# Designing a minibinder for adenine phosphoribosyltransferase

The target is adenine phosphoribosyltransferase from Bacillota.

Target sequence: MCRVAPEIVKRLPEVDAIVSAEAKGIPLVHEVSRLLGMNYFVARKSIKPYMENPLTVEVESITTQKKQLLCLNGIDAQKIKGKRVALIDDVISTGSSIAALEKLVEKAGGIVAAKAAILAEGDAVNRTDIIYLEELPLFTD

Starting binder sequence: HPSAREKREARALRRMIFRIYNFVIGAADEQLEELEDDEENEEEKAELRRIRRRAKGLLHLAKKHPHDPFKLDIVLAAIMILAAEVLN

A model of the two together, with the target as the first chain:
Amino acid sequence: MCRVAPEIVKRLPEVDAIVSAEAKGIPLVHEVSRLLGMNYFVARKSIKPYMENPLTVEVESITTQKKQLLCLNGIDAQKIKGKRVALIDDVISTGSSIAALEKLVEKAGGIVAAKAAILAEGDAVNRTDIIYLEELPLFTD
Amino acid sequence: HPSAREKREARALRRMIFRIYNFVIGAADEQLEELEDDEENEEEKAELRRIRRRAKGLLHLAKKHPHDPFKLDIVLAAIMILAAEVLN
């Protein structure tokens, strides 16, 4: 049984929707959304054929020289508009991925009310604008 | 002071974590070896090194809290995600 989702739910402020990025965090987001009784939406890493009027943002990354994207279906953006949103990820480290998700939700007209993860790594441990359950030790060898 | 139930649960969680850890490290090291002479795949190598580093951090966290099922559940959830990443 996963104890992680109930603990995240317990720490979240009032929100109306959940947003995460594909694909690794989807099982966590699904369970959090189930416990809260609300919809969740998933940002994709490329524009997909089924999308209508997609919103996009660029992701800053220090580990790649190629620009990365996050995309949200326009249909999902309309459902997010005016809503208080929690962003959920597995690990927050540099914060570039969660910042891109925040920009995407704001572009859709949503209000980012919380940013949560299972773990924080590196400088993210000291952030006061995120929720995390535990520190992931950083080993550089 | 962990109960007998908590100790049994923690042992089961640690066993699962260790097995998944060995899989993640083995898969990452195998893929890194396959890319050893390929300088055009630096992004993929960087992702594999990140996965490897995070797996080691998660094992350390499990060893720090060997009788705490809640913290071990955190480690299990995170290392299962790493296992999915290394297969991708």

All structures and binding effects described here are computed estimates that have not been tested by experiment.

## Pro69Leu

The first candidate replaces Pro69, in the binder's third helix, which only grazes target Arg3. It is predicted to bind more tightly than the starting design and becomes the template for further substitutions.

Leucine packs against Arg3, probably because it reaches farther toward the hydrocarbon part of the arginine. Nearby, binder Asp73 gains a hydrogen bond to the backbone of target Val4, and binder Ile74 now meets target Val4 and Ile118.

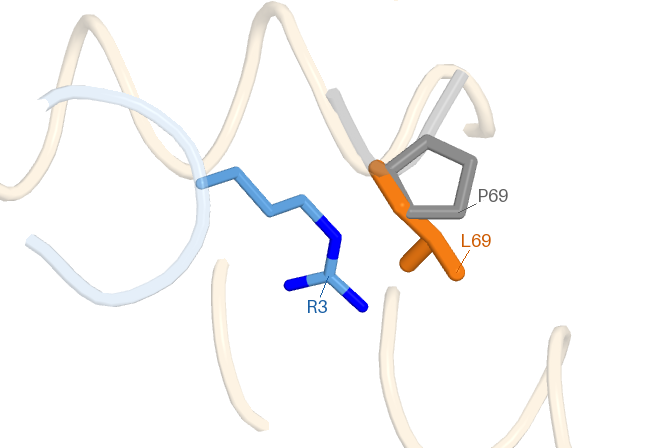
Pro69Leu beside target Arg3, with the old side chain in gray, the new one in orange and target residues in blue. Throughout, dashed lines are the polar contacts of just the one model drawn; a bond that most other predictions lack is treated as absent in the text.

## Leu61Asn, Phe70Ser and Lys71Tyr

In the template, second-helix Leu61 rests on target Glu134, with which Lys71 forms a salt bridge, while Phe70 lies against target Arg3 and Glu7. Predicted binding is far weaker with these substitutions, and the template stands.

No reliable binding arrangement emerges, so new contacts cannot be described. Losing two hydrophobic side chains and a charge pair together may be too much.

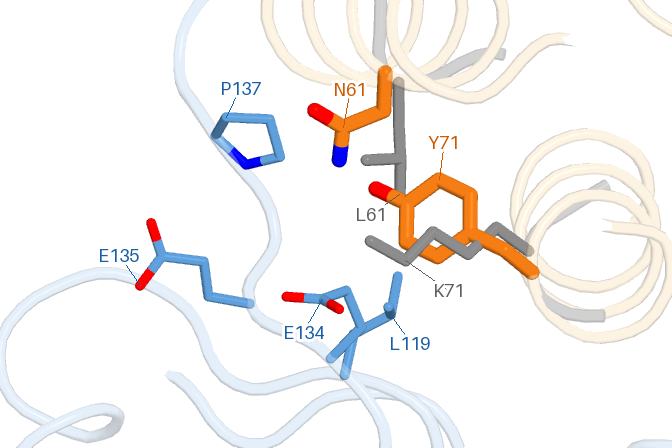
Leu61Asn and Lys71Tyr with target Leu119, Glu134, Glu135 and Pro137.

## Ala4Pro, Lys7Gln and Glu85Met

Binder Ala4 and Lys7, in the first helix, have no lasting target contact. Glu85, late in the third, touches target Lys24 but sits near the like charge of target Asp90. The candidate is predicted to bind more tightly, and all three substitutions carry forward.

Methionine packs on target Glu22 and Lys24, and binder Ile81 gains contact with target Gly25. Relief of charge repulsion is a plausible cause, although Pro4 and Gln7, still away from the target, could contribute indirectly.

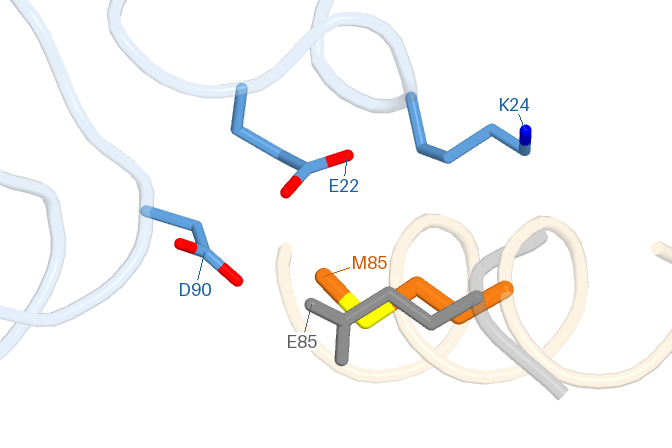
Glu85Met with target Glu22, Lys24 and Asp90.

## Glu43Asp, Asp73Glu and Ala77Val

Binder Glu43 leans on target Lys66. Asp73 hydrogen-bonds to the backbone of target Met1, Cys2 and Arg3, and Ala77 touches Met1. Tighter binding is predicted, making this the new template.

Glu73 extends the backbone bonding to target Val4 and forms a salt bridge with Arg3. Val77 adds hydrophobic contact with target Ile118, while Asp43 only brushes target Gln65 and Lys66. The third helix may fit better, but no single substitution can be credited.

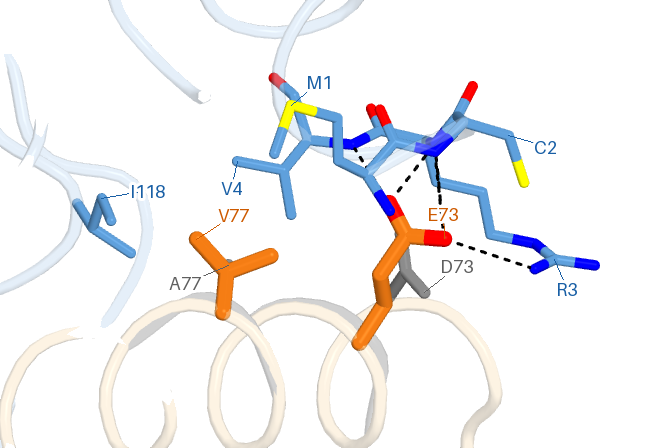
Asp73Glu and Ala77Val with target Met1 through Val4 and Ile118.

## Asp43Leu, Ile74Trp and Val77Tyr

Binder Asp43 makes only light contact here. Ile74 nestles among target Ile118, Leu119, Leu133 and Glu134, and Val77 meets target Met1 and Ile118. This candidate is predicted to bind much more weakly and is dropped.

The model finds no dependable placement for it. Two large aromatic side chains, a helical turn apart, probably overfill a space suited to compact ones, though Leu43 may also matter.

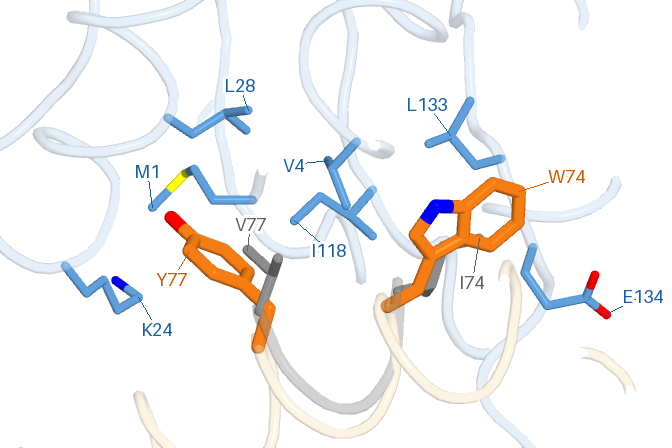
Ile74Trp and Val77Tyr with target residues including Met1, Val4, Ile118 and Leu133.

## Leu61Ile and Ala78Thr

Binder Leu61 packs against target Glu134, and Ala78 scarcely reaches target Leu119. The pair is predicted to tighten binding, and both join the template.

Ile61 lies on target Leu136 and Pro137 instead, while Thr78 and binder Leu58 both pack on Leu119. Closer coverage of this hydrophobic patch seems to outweigh the lost contacts of binder Arg53 with target Phe139 and binder Val77 with target Ile118.

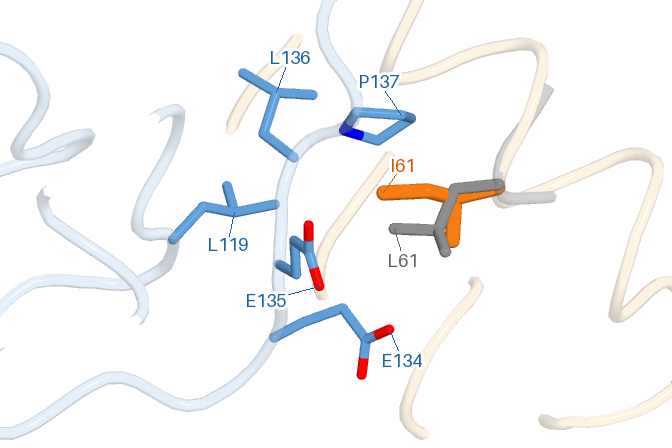
Leu61Ile with target Leu119 and Glu134 through Pro137.

## Asp43Val, Glu73Leu and Met85Glu

In this template, binder Asp43 hydrogen-bonds to target Ser61, Thr63 and Gln68. Glu73 holds the target's N-terminus, and Met85 covers target Glu22 and Lys24. With these replaced, the binder is predicted to bind more weakly, so the template is kept.

Val43 merely packs on target Thr64 and Leu73 on target Arg3, since neither side chain can hydrogen-bond. Glu85 brings negative charge back beside target Asp90, and binder Glu9 loses its salt bridge with Arg3. Any of these could contribute.

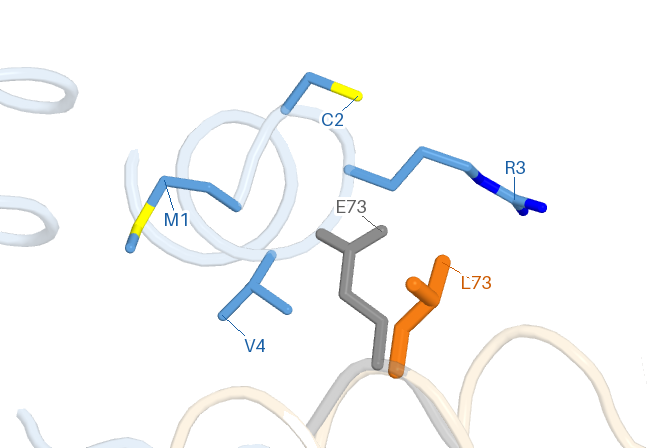
Glu73Leu with target Met1, Cys2, Arg3 and Val4.

## Asn88Gln

Asn88, the binder's last residue, has no persistent contact with the target. Predicted binding is essentially unchanged by glutamine, which is not adopted. The longer amide finds no partner either, which likely explains the lack of effect.

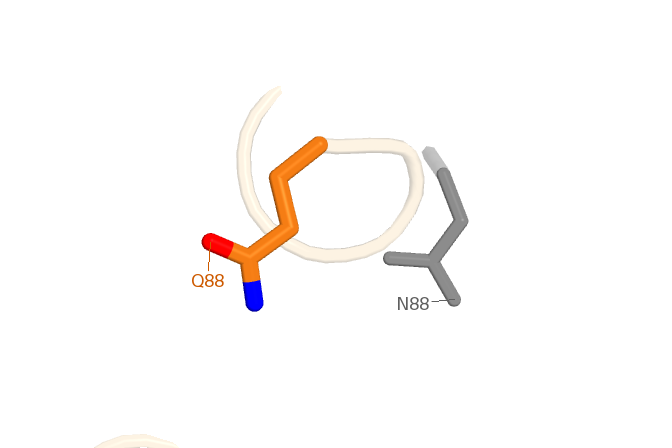
Asn88Gln, with no target residue near enough to be drawn.

## Gly57Asn and Ile61Val

Both positions lie in the binder's second helix, where Gly57 skims target Leu136, Pro137 and Phe139, and Ile61 packs on the first two. The prediction is weaker binding, and neither substitution is kept.

Asn57 presses on Leu136 and Phe139, but the shorter Val61 hardly reaches its partners. Binder Leu58 also loses target Leu119, and binder His60 loses Pro137. Added bulk at one position and less at the next turn may unseat the helix.

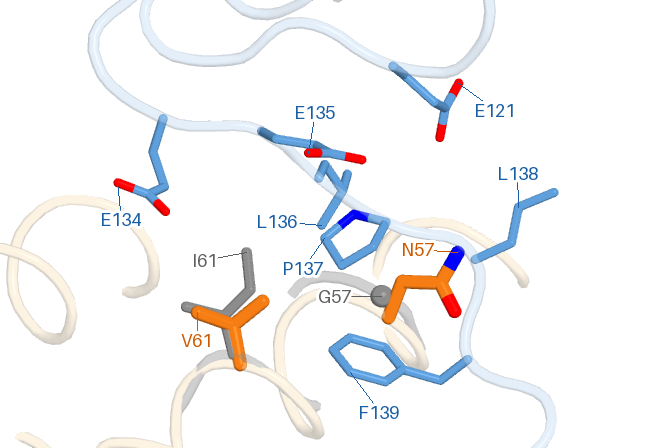
Gly57Asn and Ile61Val with target Glu121 and Glu134 through Phe139.

## Glu9Leu, Glu39Ser and Glu73Lys

Binder Glu9 and Glu73 both form salt bridges with target Arg3, and Glu73 also bonds to the surrounding backbone. Glu39 just brushes target Gln65. The candidate is predicted to bind more weakly and is set aside.

Leu9 and Ser39 make no stable contact, and Lys73 only grazes target Val4. Lysine cannot accept hydrogen bonds from backbone NH groups and shares the charge of Arg3, so this segment probably loses its anchoring.

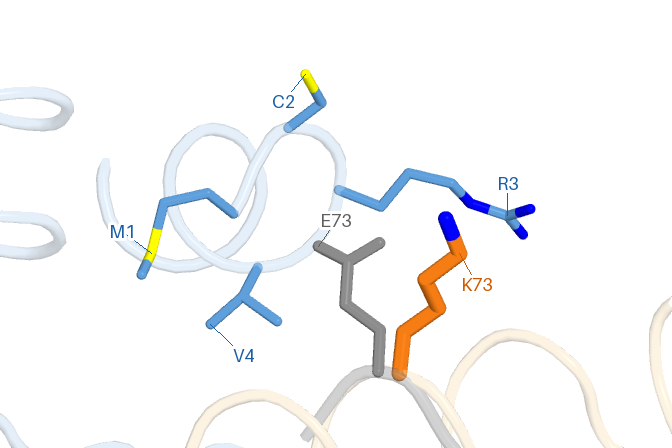
Glu73Lys with target Met1 through Val4.

## His60Tyr and Glu73Asp

Binder His60 lies against target Pro137 and Phe139, while Glu73 engages Arg3 and the backbone of the target's N-terminus. This candidate is predicted to bind about as tightly as the template, which stays in place.

Tyrosine keeps the histidine's packing partners. Asp73 lacks the salt bridge but hydrogen-bonds to the backbone of target Met1. Unless the substitutions offset each other, having a carboxylate here seems to matter more than its exact reach.

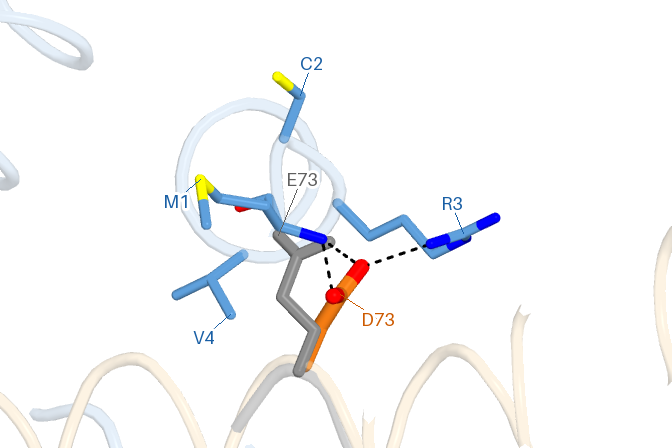
Glu73Asp with target Met1, Cys2, Arg3 and Val4.

## Phe18Pro, Glu30Arg and Glu42Ala

Phe18 and Glu30, in the binder's first helix, stay clear of the target, whereas second-helix Glu42 packs on target Gln65. Together the substitutions are predicted to strengthen binding, and the candidate becomes the template.

Pro18 and Arg30 also stay clear, and Ala42 lightly touches target Thr64. Binder Asp43 now packs on and hydrogen-bonds to Thr64, perhaps because alanine leaves room, while binder Ala46 loses target Ile62. These small shifts do not clearly explain the gain.

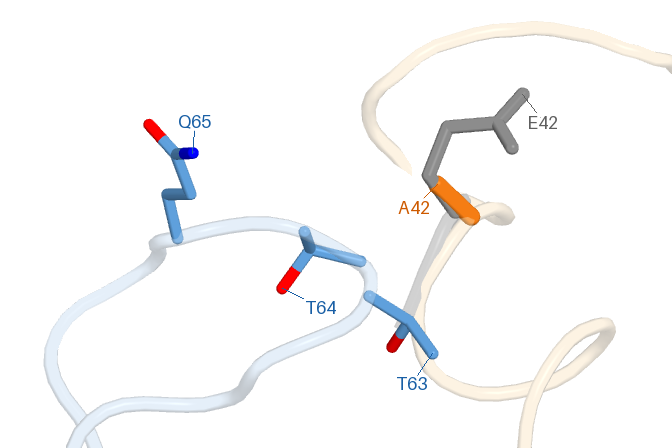
Glu42Ala with target Thr63, Thr64 and Gln65.

## Ala42Glu, Phe70Leu and Asn88Gln

Binder Ala42 and Asn88 sit at the fringes of target Thr64 and Lys24, respectively, and Phe70 packs on target Arg3, Glu7 and Leu133. Little change in binding is predicted, and the template is retained.

Glu42 contacts target Thr63 and Gln65, while binder Asp43 trades Thr64 for hydrogen bonds to target Ser61 and Thr63. Leu70 exchanges Leu133 for target Val4, and Gln88 has no partner. The gains and losses appear to balance.

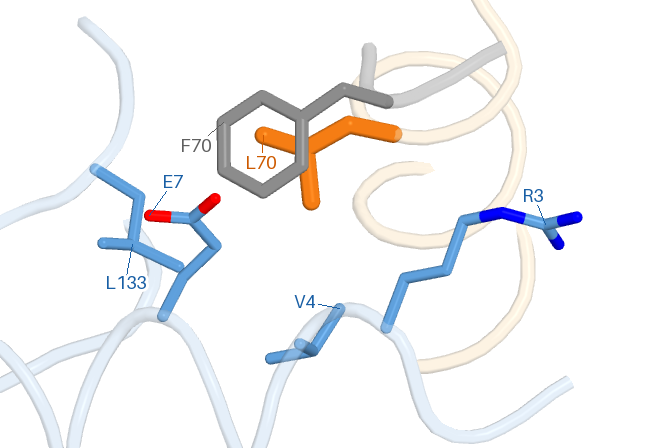
Phe70Leu with target Arg3, Val4, Glu7 and Leu133.

## Leu69Phe, Phe70His and Lys71Met

Of these neighbors in the binder's third helix, Leu69 and Phe70 both cover target Arg3, and Lys71 pairs with target Glu134. The candidate is predicted to bind far more weakly and goes no further.

Phe69 hardly meets Arg3, His70 retains only target Glu7, and uncharged Met71 touches Glu134 without a salt bridge. Contacts made by binder Glu9, Leu58 and His60 also disappear, suggesting that the disturbance spreads across the interface.

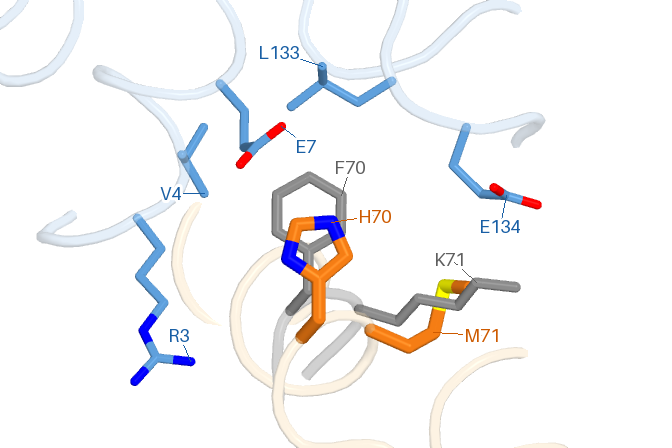
Phe70His and Lys71Met with target Arg3, Val4, Glu7, Leu133 and Glu134.

## Ile61Val, Leu69Gln and Ile74Val

Binder Ile61 rests on target Leu136 and Pro137, Leu69 on target Arg3, and Ile74 on the patch around target Leu119. Predicted binding weakens, leaving the template as it was.

Val74 keeps the isoleucine's partners and Gln69 adds a hydrogen bond to Arg3, but Val61 loses Leu136. Binder Glu73 also gives up its backbone bonds to target Cys2 and Val4. The new hydrogen bond apparently cannot offset these losses.

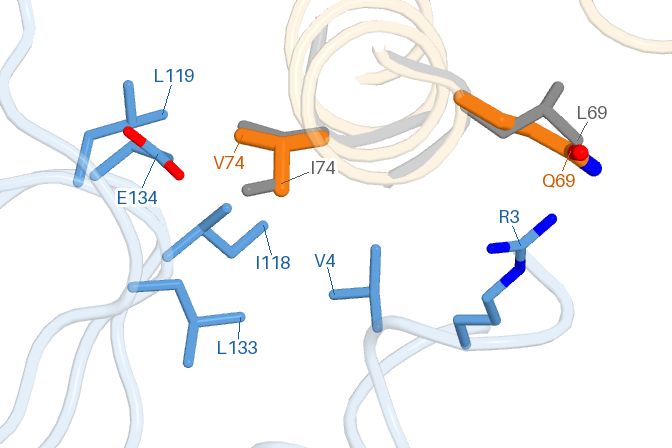
Ile74Val and Leu69Gln with target Arg3, Val4, Ile118, Leu119, Leu133 and Glu134.

## Phe70Leu and Lys71Arg

Binder Phe70 spans target Arg3, Glu7 and Leu133, next to the salt bridge between Lys71 and target Glu134. The candidate is predicted to bind about equally well and does not replace the template.

Arginine preserves the bridge, and leucine again takes up target Val4 in place of Leu133. Binder Arg53 gains a salt bridge with target Glu121, while binder Ile74 loses Glu134. Each substitution conserves the original chemistry, probably explaining the tolerance.

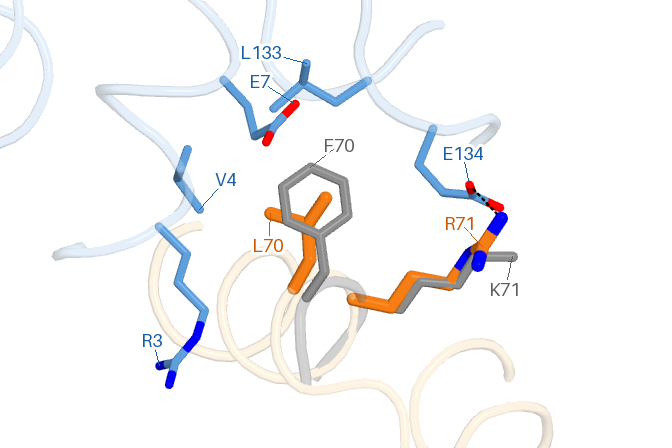
Phe70Leu and Lys71Arg with target Arg3, Val4, Glu7, Leu133 and Glu134.

## Phe70Trp

This candidate changes only binder Phe70, whose ring lies against target Arg3, Glu7 and Leu133. With tryptophan, it is predicted to bind more weakly, so phenylalanine stays.

The larger ring touches the same residues, and binder Arg53 even gains target Phe139. The contacts do not explain the decline, though the extra bulk may fit less comfortably.

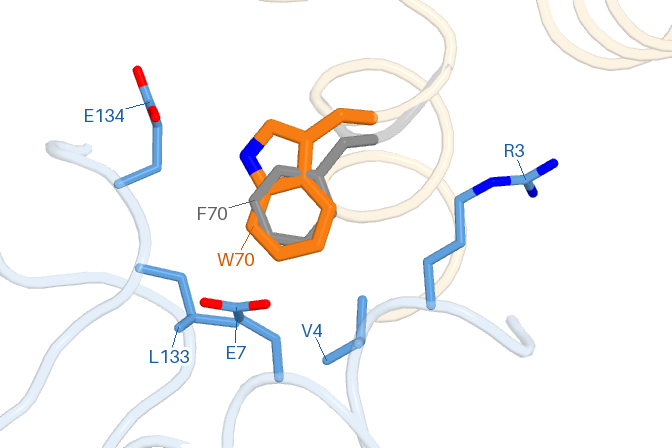
Phe70Trp with target Arg3, Val4, Glu7, Leu133 and Glu134.

## His60Leu, Leu69Lys and Glu73Val

Binder His60 packs on target Pro137 and Phe139, while Leu69 and Glu73 both engage target Arg3. Weaker binding is predicted, and the substitutions are discarded.

Leu60 keeps the histidine's partners, but Lys69 loses contact and Val73 only skims target Val4. The salt bridge from binder Glu9 to Arg3 also goes. Removing a carboxylate and adding positive charge near that arginine is the likely cost.

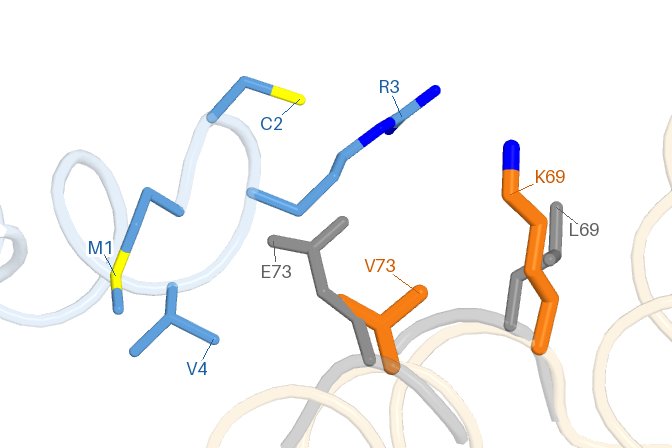
Glu73Val and Leu69Lys with target Met1 through Val4.

## Glu39Gln, Asp43Glu and Lys56Arg

In the binder's second helix, Glu39 grazes target Lys66 and Lys56 grazes target Phe139, while Asp43 hydrogen-bonds to target Thr64 and Gln68. Predicted binding stays much the same, as does the template.

Gln39 makes no regular contact, and Arg56 remains peripheral. Glu43 still packs on Thr64 and bonds to target Ser61 instead, suggesting that this polar stretch offers interchangeable partners.

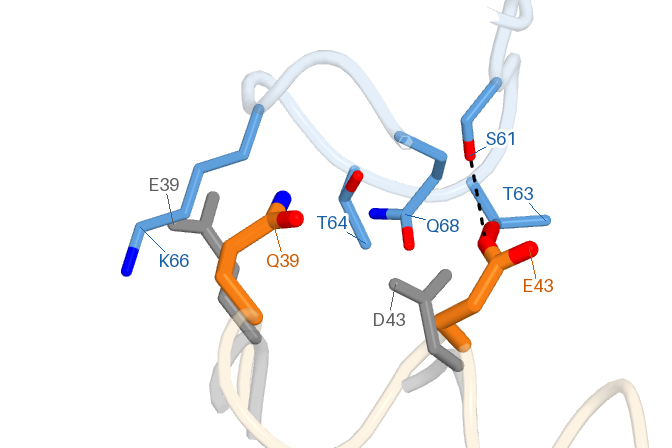
Asp43Glu and Glu39Gln with target Ser61, Thr63, Thr64, Lys66 and Gln68.

## What the target wants from a binder

The best design is the template established by Phe18Pro, Glu30Arg and Glu42Ala. It has a confidently modeled interface and is predicted to bind far more tightly than the starting design.

Final binder sequence: HPSPREQREARALRRMIPRIYNFVIGAADRQLEELEDDEENADEKAELRRIRRRAKGLLHIAKKHPHDLFKLEIVLVTIMILAAMVLN

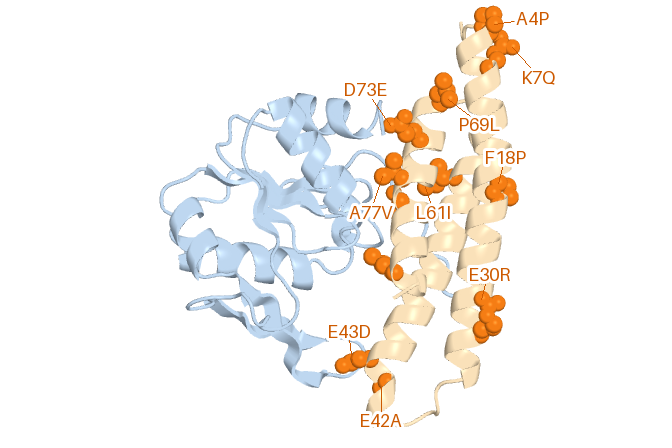
The final complex, with the target in pale blue, the binder in pale orange and side chains that differ from the start as orange spheres.

At the target's N-terminus, the predictions favor a carboxylate at binder position 73, either glutamate or aspartate, to bond with the backbone. Binder Glu9 pairs with target Arg3, and Leu69 packs against it. Binder position 70 suits phenylalanine or leucine, but tryptophan is disfavored.

Over the hydrophobic surface formed by target Ile118, Leu119, Leu133, Leu136 and Pro137, they favor moderately sized side chains: binder Leu58, Ile61, Ile74 and Thr78, with Val77 alongside on target Met1. His60 covers the edge at target Phe139, where tyrosine also seems acceptable.

Around this center, the favored designs pair binder Arg54 with target Glu121, and lysine or arginine at binder position 71 with target Glu134. An acidic residue at binder position 43 hydrogen-bonds near target Thr64, while binder Ile81 and Met85 give uncharged packing against target Lys24.

The predictions argue against hydrophobic or positive residues at binder position 73, large aromatics at 74 and 77, valine or asparagine at 61, and negative charge at 85 near target Asp90. These warnings come from combined substitutions, so each position's share of the effect remains uncertain.